# Refining a minibinder against an Arf-GAP domain

The target is an Arf-GAP domain-containing protein from the diatom group Bacillariophycidae, possibly just one domain of it. Its site spans helices, strands and loops, mixing hydrophobic and charged side chains.

Target sequence: MASAELEAKRCHSEKISSYPSFPPACLALLKSIEGNDRCIDCGGRDPQWAAVSFGALVCLQCSGHHRSLGVQVSRVRSIEMDEWKLDEVIAMLEGGNEQLGTFFLRHALTVEACVVKKNKAINKENVMRLRYKTKAAQFYRQQMQLHATSVLESGPYRGREMARRKKRPSATRRNSE

Starting binder, 63 residues: SLNVSPEEARALMEAVRREHRRVSRELDRALAEGGEEGKRAAERALEILRTLQRIFRALKAQL

Computed backbone of the complex, before any changes:
């Protein structure tokens, strides 16, 4: 008992600890976040992969698209089979597919908006993949990282509602490309 | 699938996790190398990861 608690404290303070999977104690909270029952990119049910840089859940196929973007753009983790760092867990709990989807809508980065707006033959798969490389998406990623860091520095995690009373990426500034 | 005990299913799930992590590193290396060879290697790795996910979920469903 005491040695496990001491190990957890040491791992947290060193920022080198990882969980062997997404913490089971946090799964119900993760799944309760609005939009997280469907892949942000294709709408497929029960997404089991995370685009951690964006706090978003994706299906297996779309996770491959994210991997092809490179780790500098999008980092991917399997909920059940990859190791997770605490900042990555916080990013998922503070993000969500509805939040990202609303951001995409505001910035005309939905598939529908791109097809209508550009009036050209657009591969749907390319739109879903390339929207993450835009300046707007990079801003969202940066704000997610800053927010997750701020939440971690505020002490023990007290839930999504408490953390959300701080400035959020979409409430702080809206940018488009 | 064959009937396995809960203990056996958990052991297999752990083995699947280890292999998934190994293949994930292969995928990252293939993407870093790039080119047509790297792209093909990345596609193979992704198919393996897809298979491992299916196996893991099947084992978990038996618990």
């Amino acid at each position: 008992m005491a040695s496990a608690e001491l190990e957890a404290k040491r791992c947290h303070s060193e920022k080198i600890s990882s969980y062997p999977s997404f913490p089971p104690a946090c799964l119900a909270l993760l799944k309760s976040i609005e939009g997280n029952d469907r892949c942000i990119d294709c709408g497929g049910r029960d997404p089991q992969w995370a685009a951690v840089s964006f706090g978003a859940l994706v299906c297996l196929q779309c996770s491959g698209h994210h991997r092809s973007l490179g780790v500098q753009v999008s980092r991917v983790r399997s909920i059940e089979m990859d190791e997770w760092k605490l900042d990555e867990v916080i990013a998922m709990l503070e993000g969500g597919n509805e939040q990202l989807g609303t951001f995409f809508l505001r910035h005309a980065l939905t598939v529908e908006a791109c097809v209508v707006k550009k009036n050209k033959a657009i591969n749907k798969e390319n739109v879903m993949r390339l929207r993450y490389k835009t300046k707007a998406a990079q801003f969202y990623r940066q704000q997610m990282q800053l927010h997750a860091t701020s939440v971690l520095e505020s002490g023990p995690y007290r839930g999504r509602e408490m953390a959300r009373r701080k400035k959020r990426p979409s409430a702080t500034r809206r940018n488009s490309e | 699938s064959l009937n396995v005990s809960p203990e056996e299913a958990r052991a297999l799930m752990e083995a699947v996790r280890r292999e998934h992590r190994r293949v994930s590193r292969e995928l990252d290396r293939a993407l870093a190398e790039g080119g047509e060879e790297g792209k093909r290697a990345a596609e193979r790795a992704l198919e393996i990861l897809r298979t491992l996910q299916r196996i893991f979920r099947a084992l978990k469903a038996q618990l």

At the start, two binder helices lie against the target's W49, L60 and M81. Helix 1 also meets target R67, while helix 2 pairs with the target's acidic D46 and E80.

All structures and binding effects here are computed, not measured in a laboratory. Each step edits the incumbent, the best binder so far. Residues belong to the binder unless identified as the target's.

## 1. Position 23

Changing V to T at position 23 would impair recognition of the target. True?

Prediction: Not true; recognition stays about steady.

Neither valine nor the similarly sized, more polar threonine keeps a contact with the target, which may explain the tolerance. The incumbent retains V23.

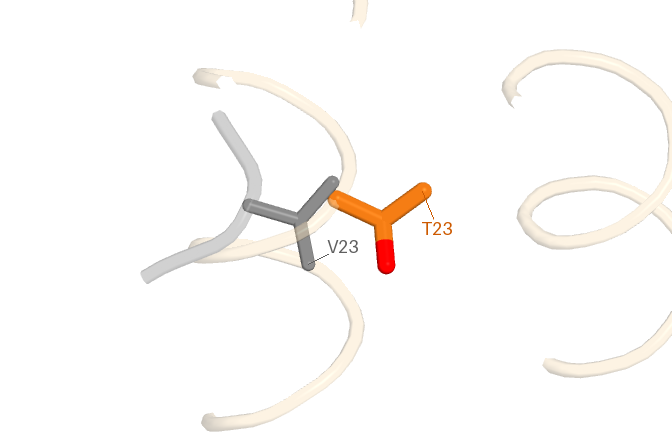
V to T at position 23, with the old side chain gray and the new orange; target residues, blue in other close-ups, are too distant to appear. Only one of the repeated predictions is pictured each time, with dashes for its possible hydrogen bonds; some don't hold up in repeat predictions, and the text doesn't count them.

## 2. Position 21

At your best estimate, does R to K at position 21 strengthen, weaken or preserve binding?

Prediction: Strengthens it, by this estimate.

On helix 1, arginine only grazes target P20, M81, D82 and E83. Lysine forms a salt bridge with target E83, suggesting that the shorter chain places the same charge better. K21 carries forward.

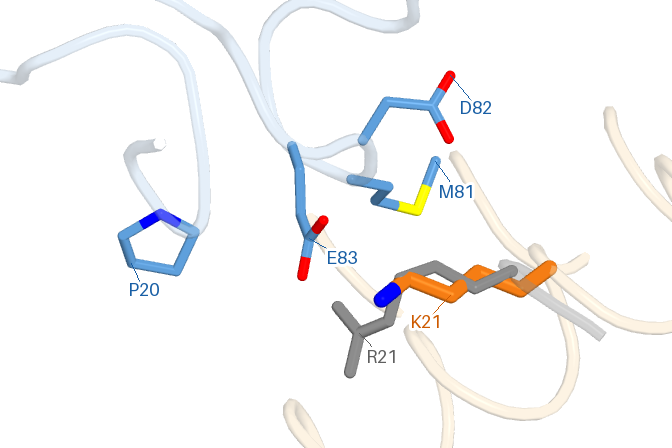
R to K at position 21, beside target P20, M81, D82 and E83.

## 3. Position 50

What does R to I at position 50 do to the binder's affinity?

Prediction: Lowers it.

Both side chains rest against target L60 from helix 2, so that contact does not explain the loss. Isoleucine branches next to the backbone and may suit this helical position less well. R50 stays.

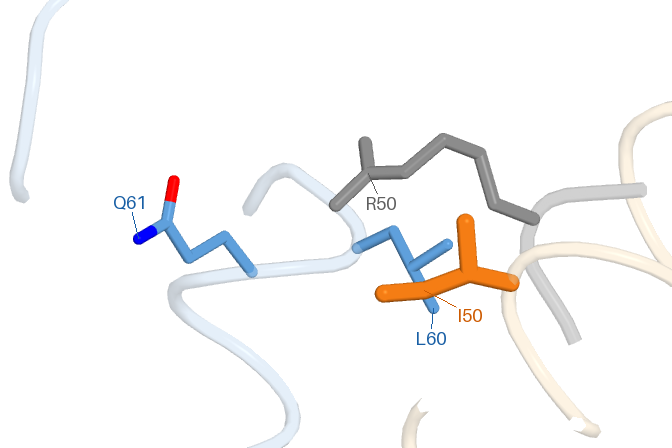
R to I at position 50, near target L60 and Q61.

## 4. Positions 21 and 50

Is binding diminished with K to H at position 21 and R to L at position 50?

Prediction: No, it is essentially undiminished.

H21 trades the salt bridge with target E83 for a hydrogen bond to the backbone of target M81. L50 keeps arginine's contact with target L60, and H20 gains a hydrogen bond to target D82. The edits could be individually neutral or offset each other. Neither is kept.

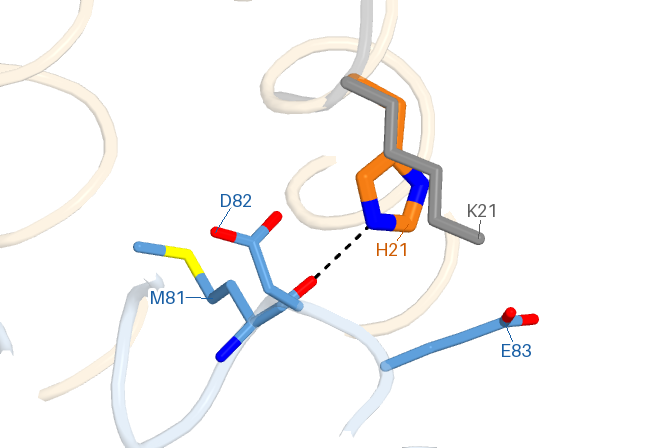
K to H at position 21, with target M81, D82 and E83.

## 5. Positions 43 and 60

Relative to the incumbent, would E to Q at position 43 with K to R at position 60 raise or lower binding?

Prediction: Raise it, most likely.

Position 43 has no stable target contact before or after. R60 preserves lysine's salt bridge with target E80, which R57 now joins, while Q53 loses its hydrogen bond to target W49. Better charge complementarity may help, but neither edit can be credited alone. Both carry forward.

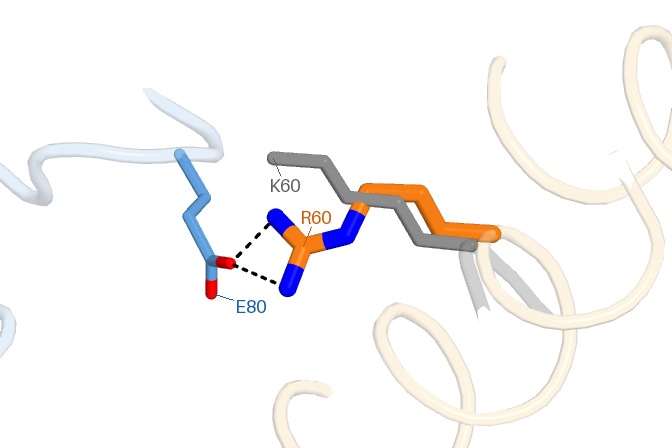
K to R at position 60, beside target E80.

## 6. Positions 16 and 60

Combining V to A at position 16 with R to G at position 60 would impair recognition. True?

Prediction: True, recognition would be impaired.

Position 16 only brushes target M81 either way. Glycine gives up the salt bridge to target E80 and tends to loosen helices, a plausible cause, though the edits are not separated. The incumbent stands.

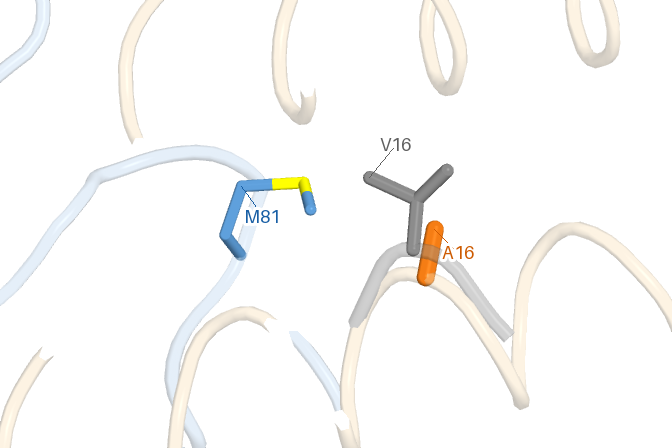
V to A at position 16, near target M81.

## 7. Position 50

Would you estimate that R to T at position 50 strengthens, weakens or preserves binding?

Prediction: Weakens it greatly, by this estimate.

Threonine still touches target L60, but L46 and L49 lose their hold on that residue. Like isoleucine, and unlike arginine or leucine, threonine branches next to the backbone, which may disturb how helix 2 sits. R50 remains.

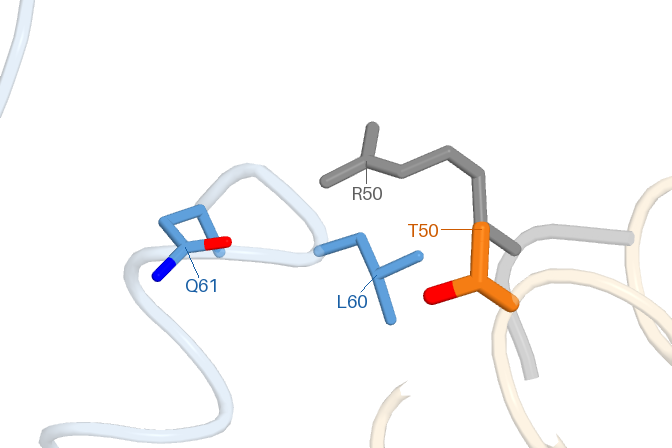
R to T at position 50, with target L60 and Q61.

## 8. Position 57

What does R to L at position 57 do to affinity for the target?

Prediction: Lowers it sharply.

From helix 2, R57 forms salt bridges with target D46 and E80 and lies against target Q48. Leucine merely touches target E80. A hydrocarbon cannot balance those acidic groups, which probably accounts for the drop. R57 stays.

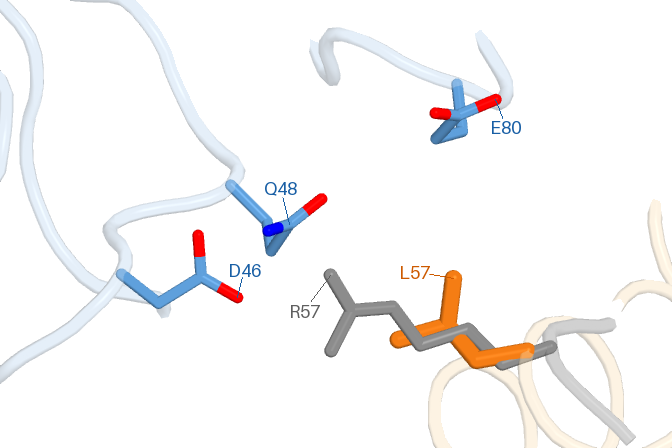
R to L at position 57, among target D46, Q48 and E80.

## 9. Position 24

Is binding diminished in the variant with S to Q at position 24?

Prediction: No; it is enhanced.

Serine scarcely reaches target R67 from helix 1. Glutamine lies against target W49 and R67 and hydrogen-bonds to target R67 and D82. Its longer chain and amide, which both donates and accepts hydrogen bonds, seem to outweigh some packing lost elsewhere. Q24 joins the incumbent.

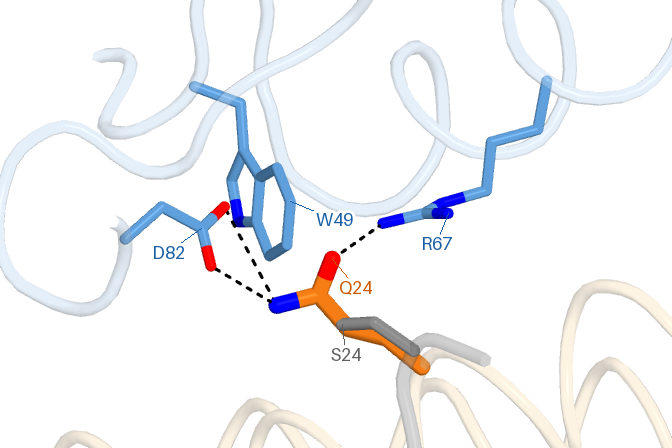
S to Q at position 24, with target W49, R67 and D82.

## 10. Position 17

Compared with the incumbent, would R to M at position 17 be expected to raise or lower binding?

Prediction: Neither; it would likely leave binding about unchanged.

Arginine hydrogen-bonds to the target backbone at P20 and E80, whereas methionine nestles against target M81. Hydrophobic contact apparently makes up for the polar bonds. The incumbent keeps R17.

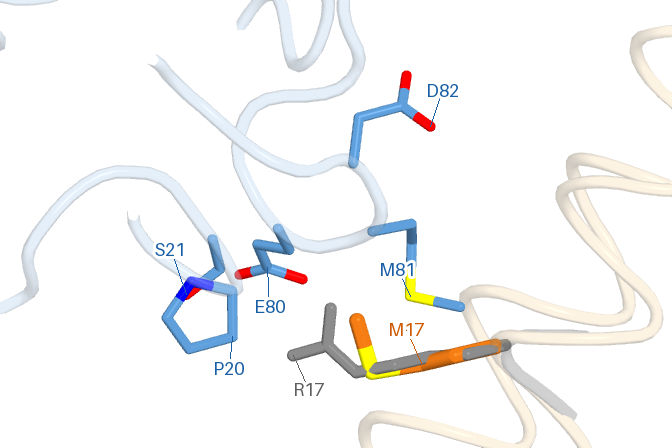
R to M at position 17, near target P20, S21, E80, M81 and D82.

## 11. Positions 49 and 52

Pairing L to H at position 49 with L to Y at position 52 would impair recognition. True?

Prediction: True, and severely.

H49 retains leucine's contacts with target W49 and L60, and position 52 still skims target M81. On the other helix, Q24 loses its packing with target W49 and its hydrogen bond to target R67. The more polar rings may shift the fit, though either could be responsible. Both are discarded.

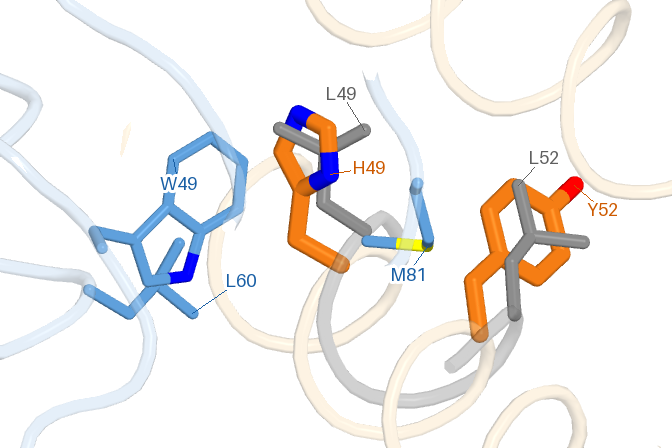
L to H at position 49 and L to Y at position 52, with target W49, L60 and M81.

## 12. Positions 17 and 31

At your best estimate, does R to K at position 17 with L to M at position 31 strengthen, weaken or preserve binding?

Prediction: Weakens it, by this estimate.

K17 keeps the hydrogen bond to the backbone of target P20, loses the one to target E80 and touches target M81. Position 31 moves from target R67 to target G64. Either rearrangement might be costly, and neither edit is kept.

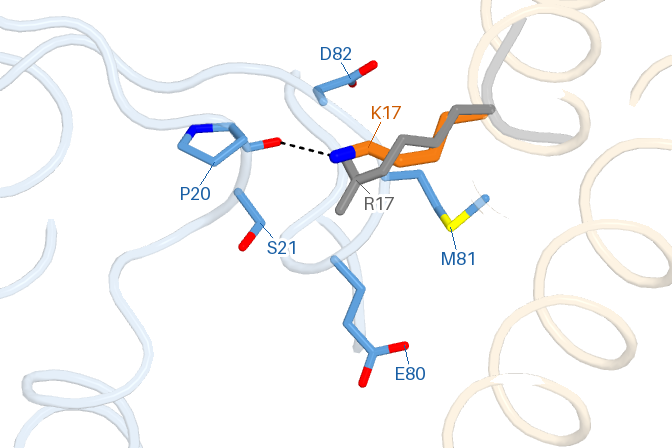
R to K at position 17, near target P20, S21, E80, M81 and D82.

## 13. Position 56

What does F to I at position 56 do to the binder's affinity?

Prediction: Lowers it substantially.

Both residues meet target M81, so the contacts leave this unexplained. Methionine often interacts favorably with aromatic rings, and isoleucine may be a poor substitute for that broad face. F56 stays.

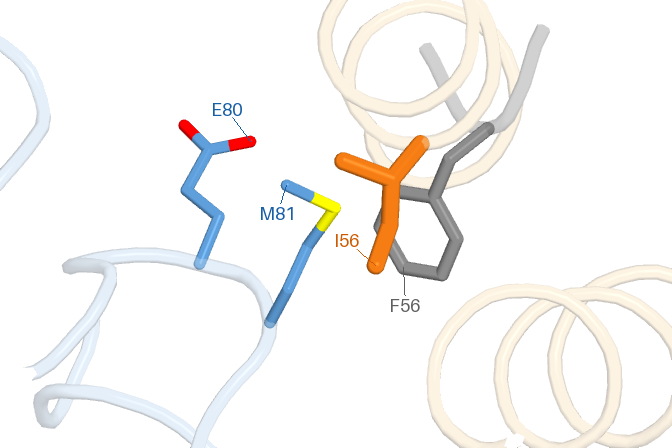
F to I at position 56, beside target E80 and M81.

## 14. Positions 20 and 24

Is binding diminished with H to W at position 20 and Q to H at position 24?

Prediction: Yes, greatly diminished.

In the incumbent, H20 sits against target W49 and M81, while Q24 links target W49, R67 and D82. The variant cannot be placed reliably on the target, so its contacts are unknown. Crowding by bulkier side chains is one possibility. The incumbent stands.

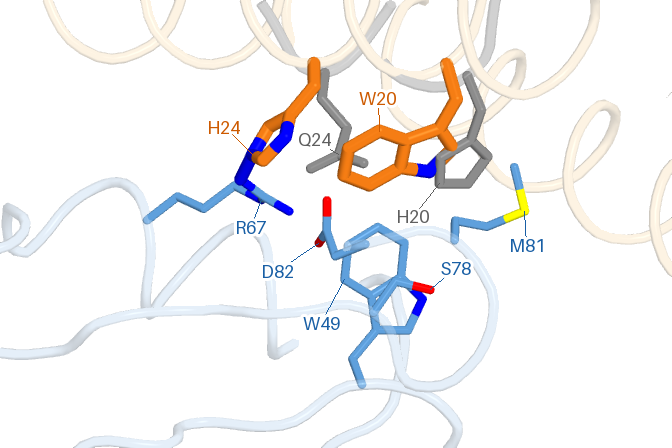
H to W at position 20 and Q to H at position 24, with target W49, R67, S78, M81 and D82.

## 15. Position 60

Relative to the incumbent, would R to Q at position 60 raise or lower binding?

Prediction: Lower it, most likely.

The salt bridge with target E80 fades to a glancing contact. Glutamine is polar but neutral, so this single edit suggests that positive charge matters here, consistent with the glycine variant. R60 remains.

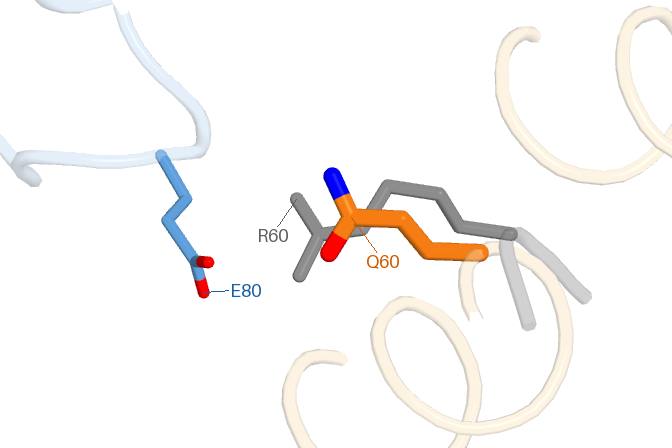
R to Q at position 60, beside target E80.

## 16. Position 52

Changing L to I at position 52 would impair recognition of the target. True?

Prediction: True, recognition would be impaired.

Isoleucine makes fuller contact with target M81 than leucine does. However, L49 parts from target W49, and Q53 loses its hydrogen bond to target E80. Other contacts form, but the altered branching may unsettle these helix 2 neighbors. L52 stays.

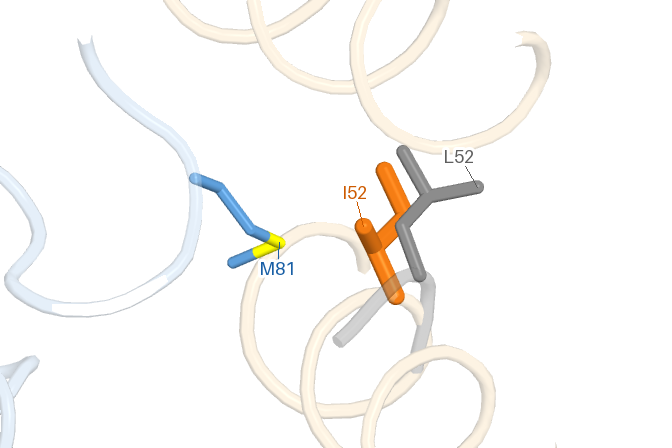
L to I at position 52, near target M81.

## 17. Position 27

Would you estimate that L to F at position 27 strengthens, weakens or preserves binding?

Prediction: Weakens it markedly, by this estimate.

Leucine leans on target R67, and phenylalanine reaches target G64 as well. Meanwhile, R17 loses its hydrogen bond to target P20, and L49 leaves target W49. The larger ring may push against the target helix and displace the binder. L27 remains.

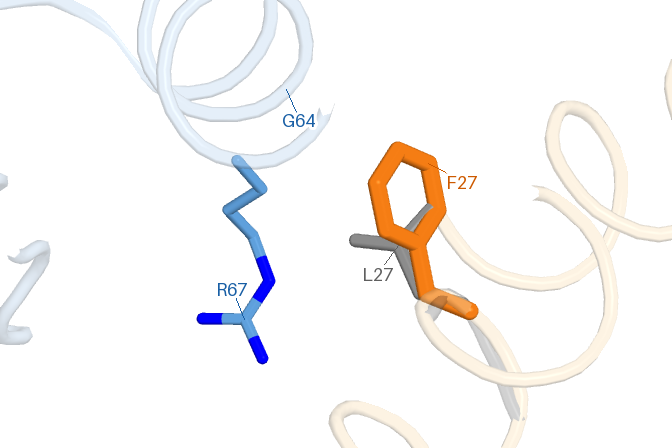
L to F at position 27, with target G64 and R67.

## 18. Position 31

What does L to D at position 31 do to affinity for the target?

Prediction: Lowers it steeply.

Leucine rests against target R67. Aspartate, despite its complementary charge, forms no salt bridge and only grazes target R67 and S68. Nonpolar packing seems more useful here than a short acidic side chain. L31 stays.

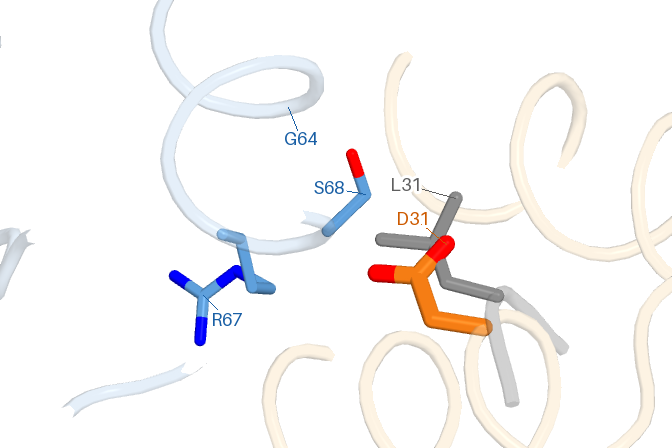
L to D at position 31, near target G64, R67 and S68.

## The resulting design

Best design overall: SLNVSPEEARALMEAVRREHKRVQRELDRALAEGGEEGKRAAQRALEILRTLQRIFRALRAQL

It carries R to K at position 21, S to Q at position 24, E to Q at position 43 and K to R at position 60. It is predicted to bind far better than the start, with a confidently modelled interface. In this model Q43 hydrogen-bonds to target Q61, although it has no steady contact when first introduced.

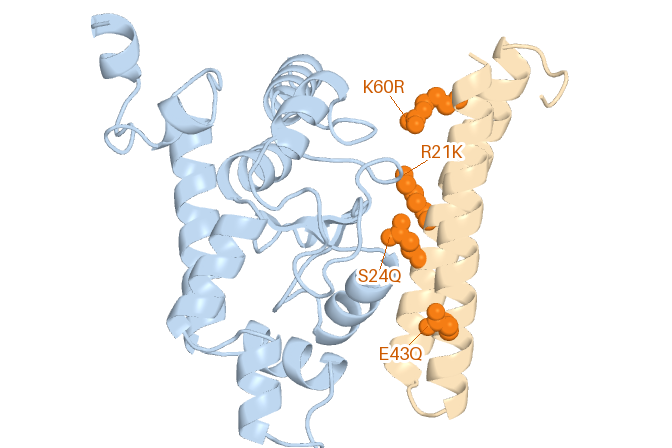
The final complex, with the target pale blue, the binder pale orange and side chains that differ from the start as orange spheres.

## What this target wants

The predictions favor positive charges facing the target's acidic loop: lysine at binder position 21 near target E83, and arginines at 57 and 60 for target E80. They also favor glutamine at 24, long enough to link target W49, R67 and D82.

Around these, the favored design places F56 on target M81, H20 against target W49 and M81, and L46, L49 and R50 on target L60. L27 and L31 flank target R67, which pairs with D28. Position 17 accepts arginine or methionine, and position 23 valine or threonine.

The predictions argue against removing the charge at 57 or 60, branching next to the backbone at 50, 52 or 56, phenylalanine at 27 and aspartate at 31. New rings at 20 and 24, or at 49 and 52, are also disfavored, though that evidence comes only from paired edits.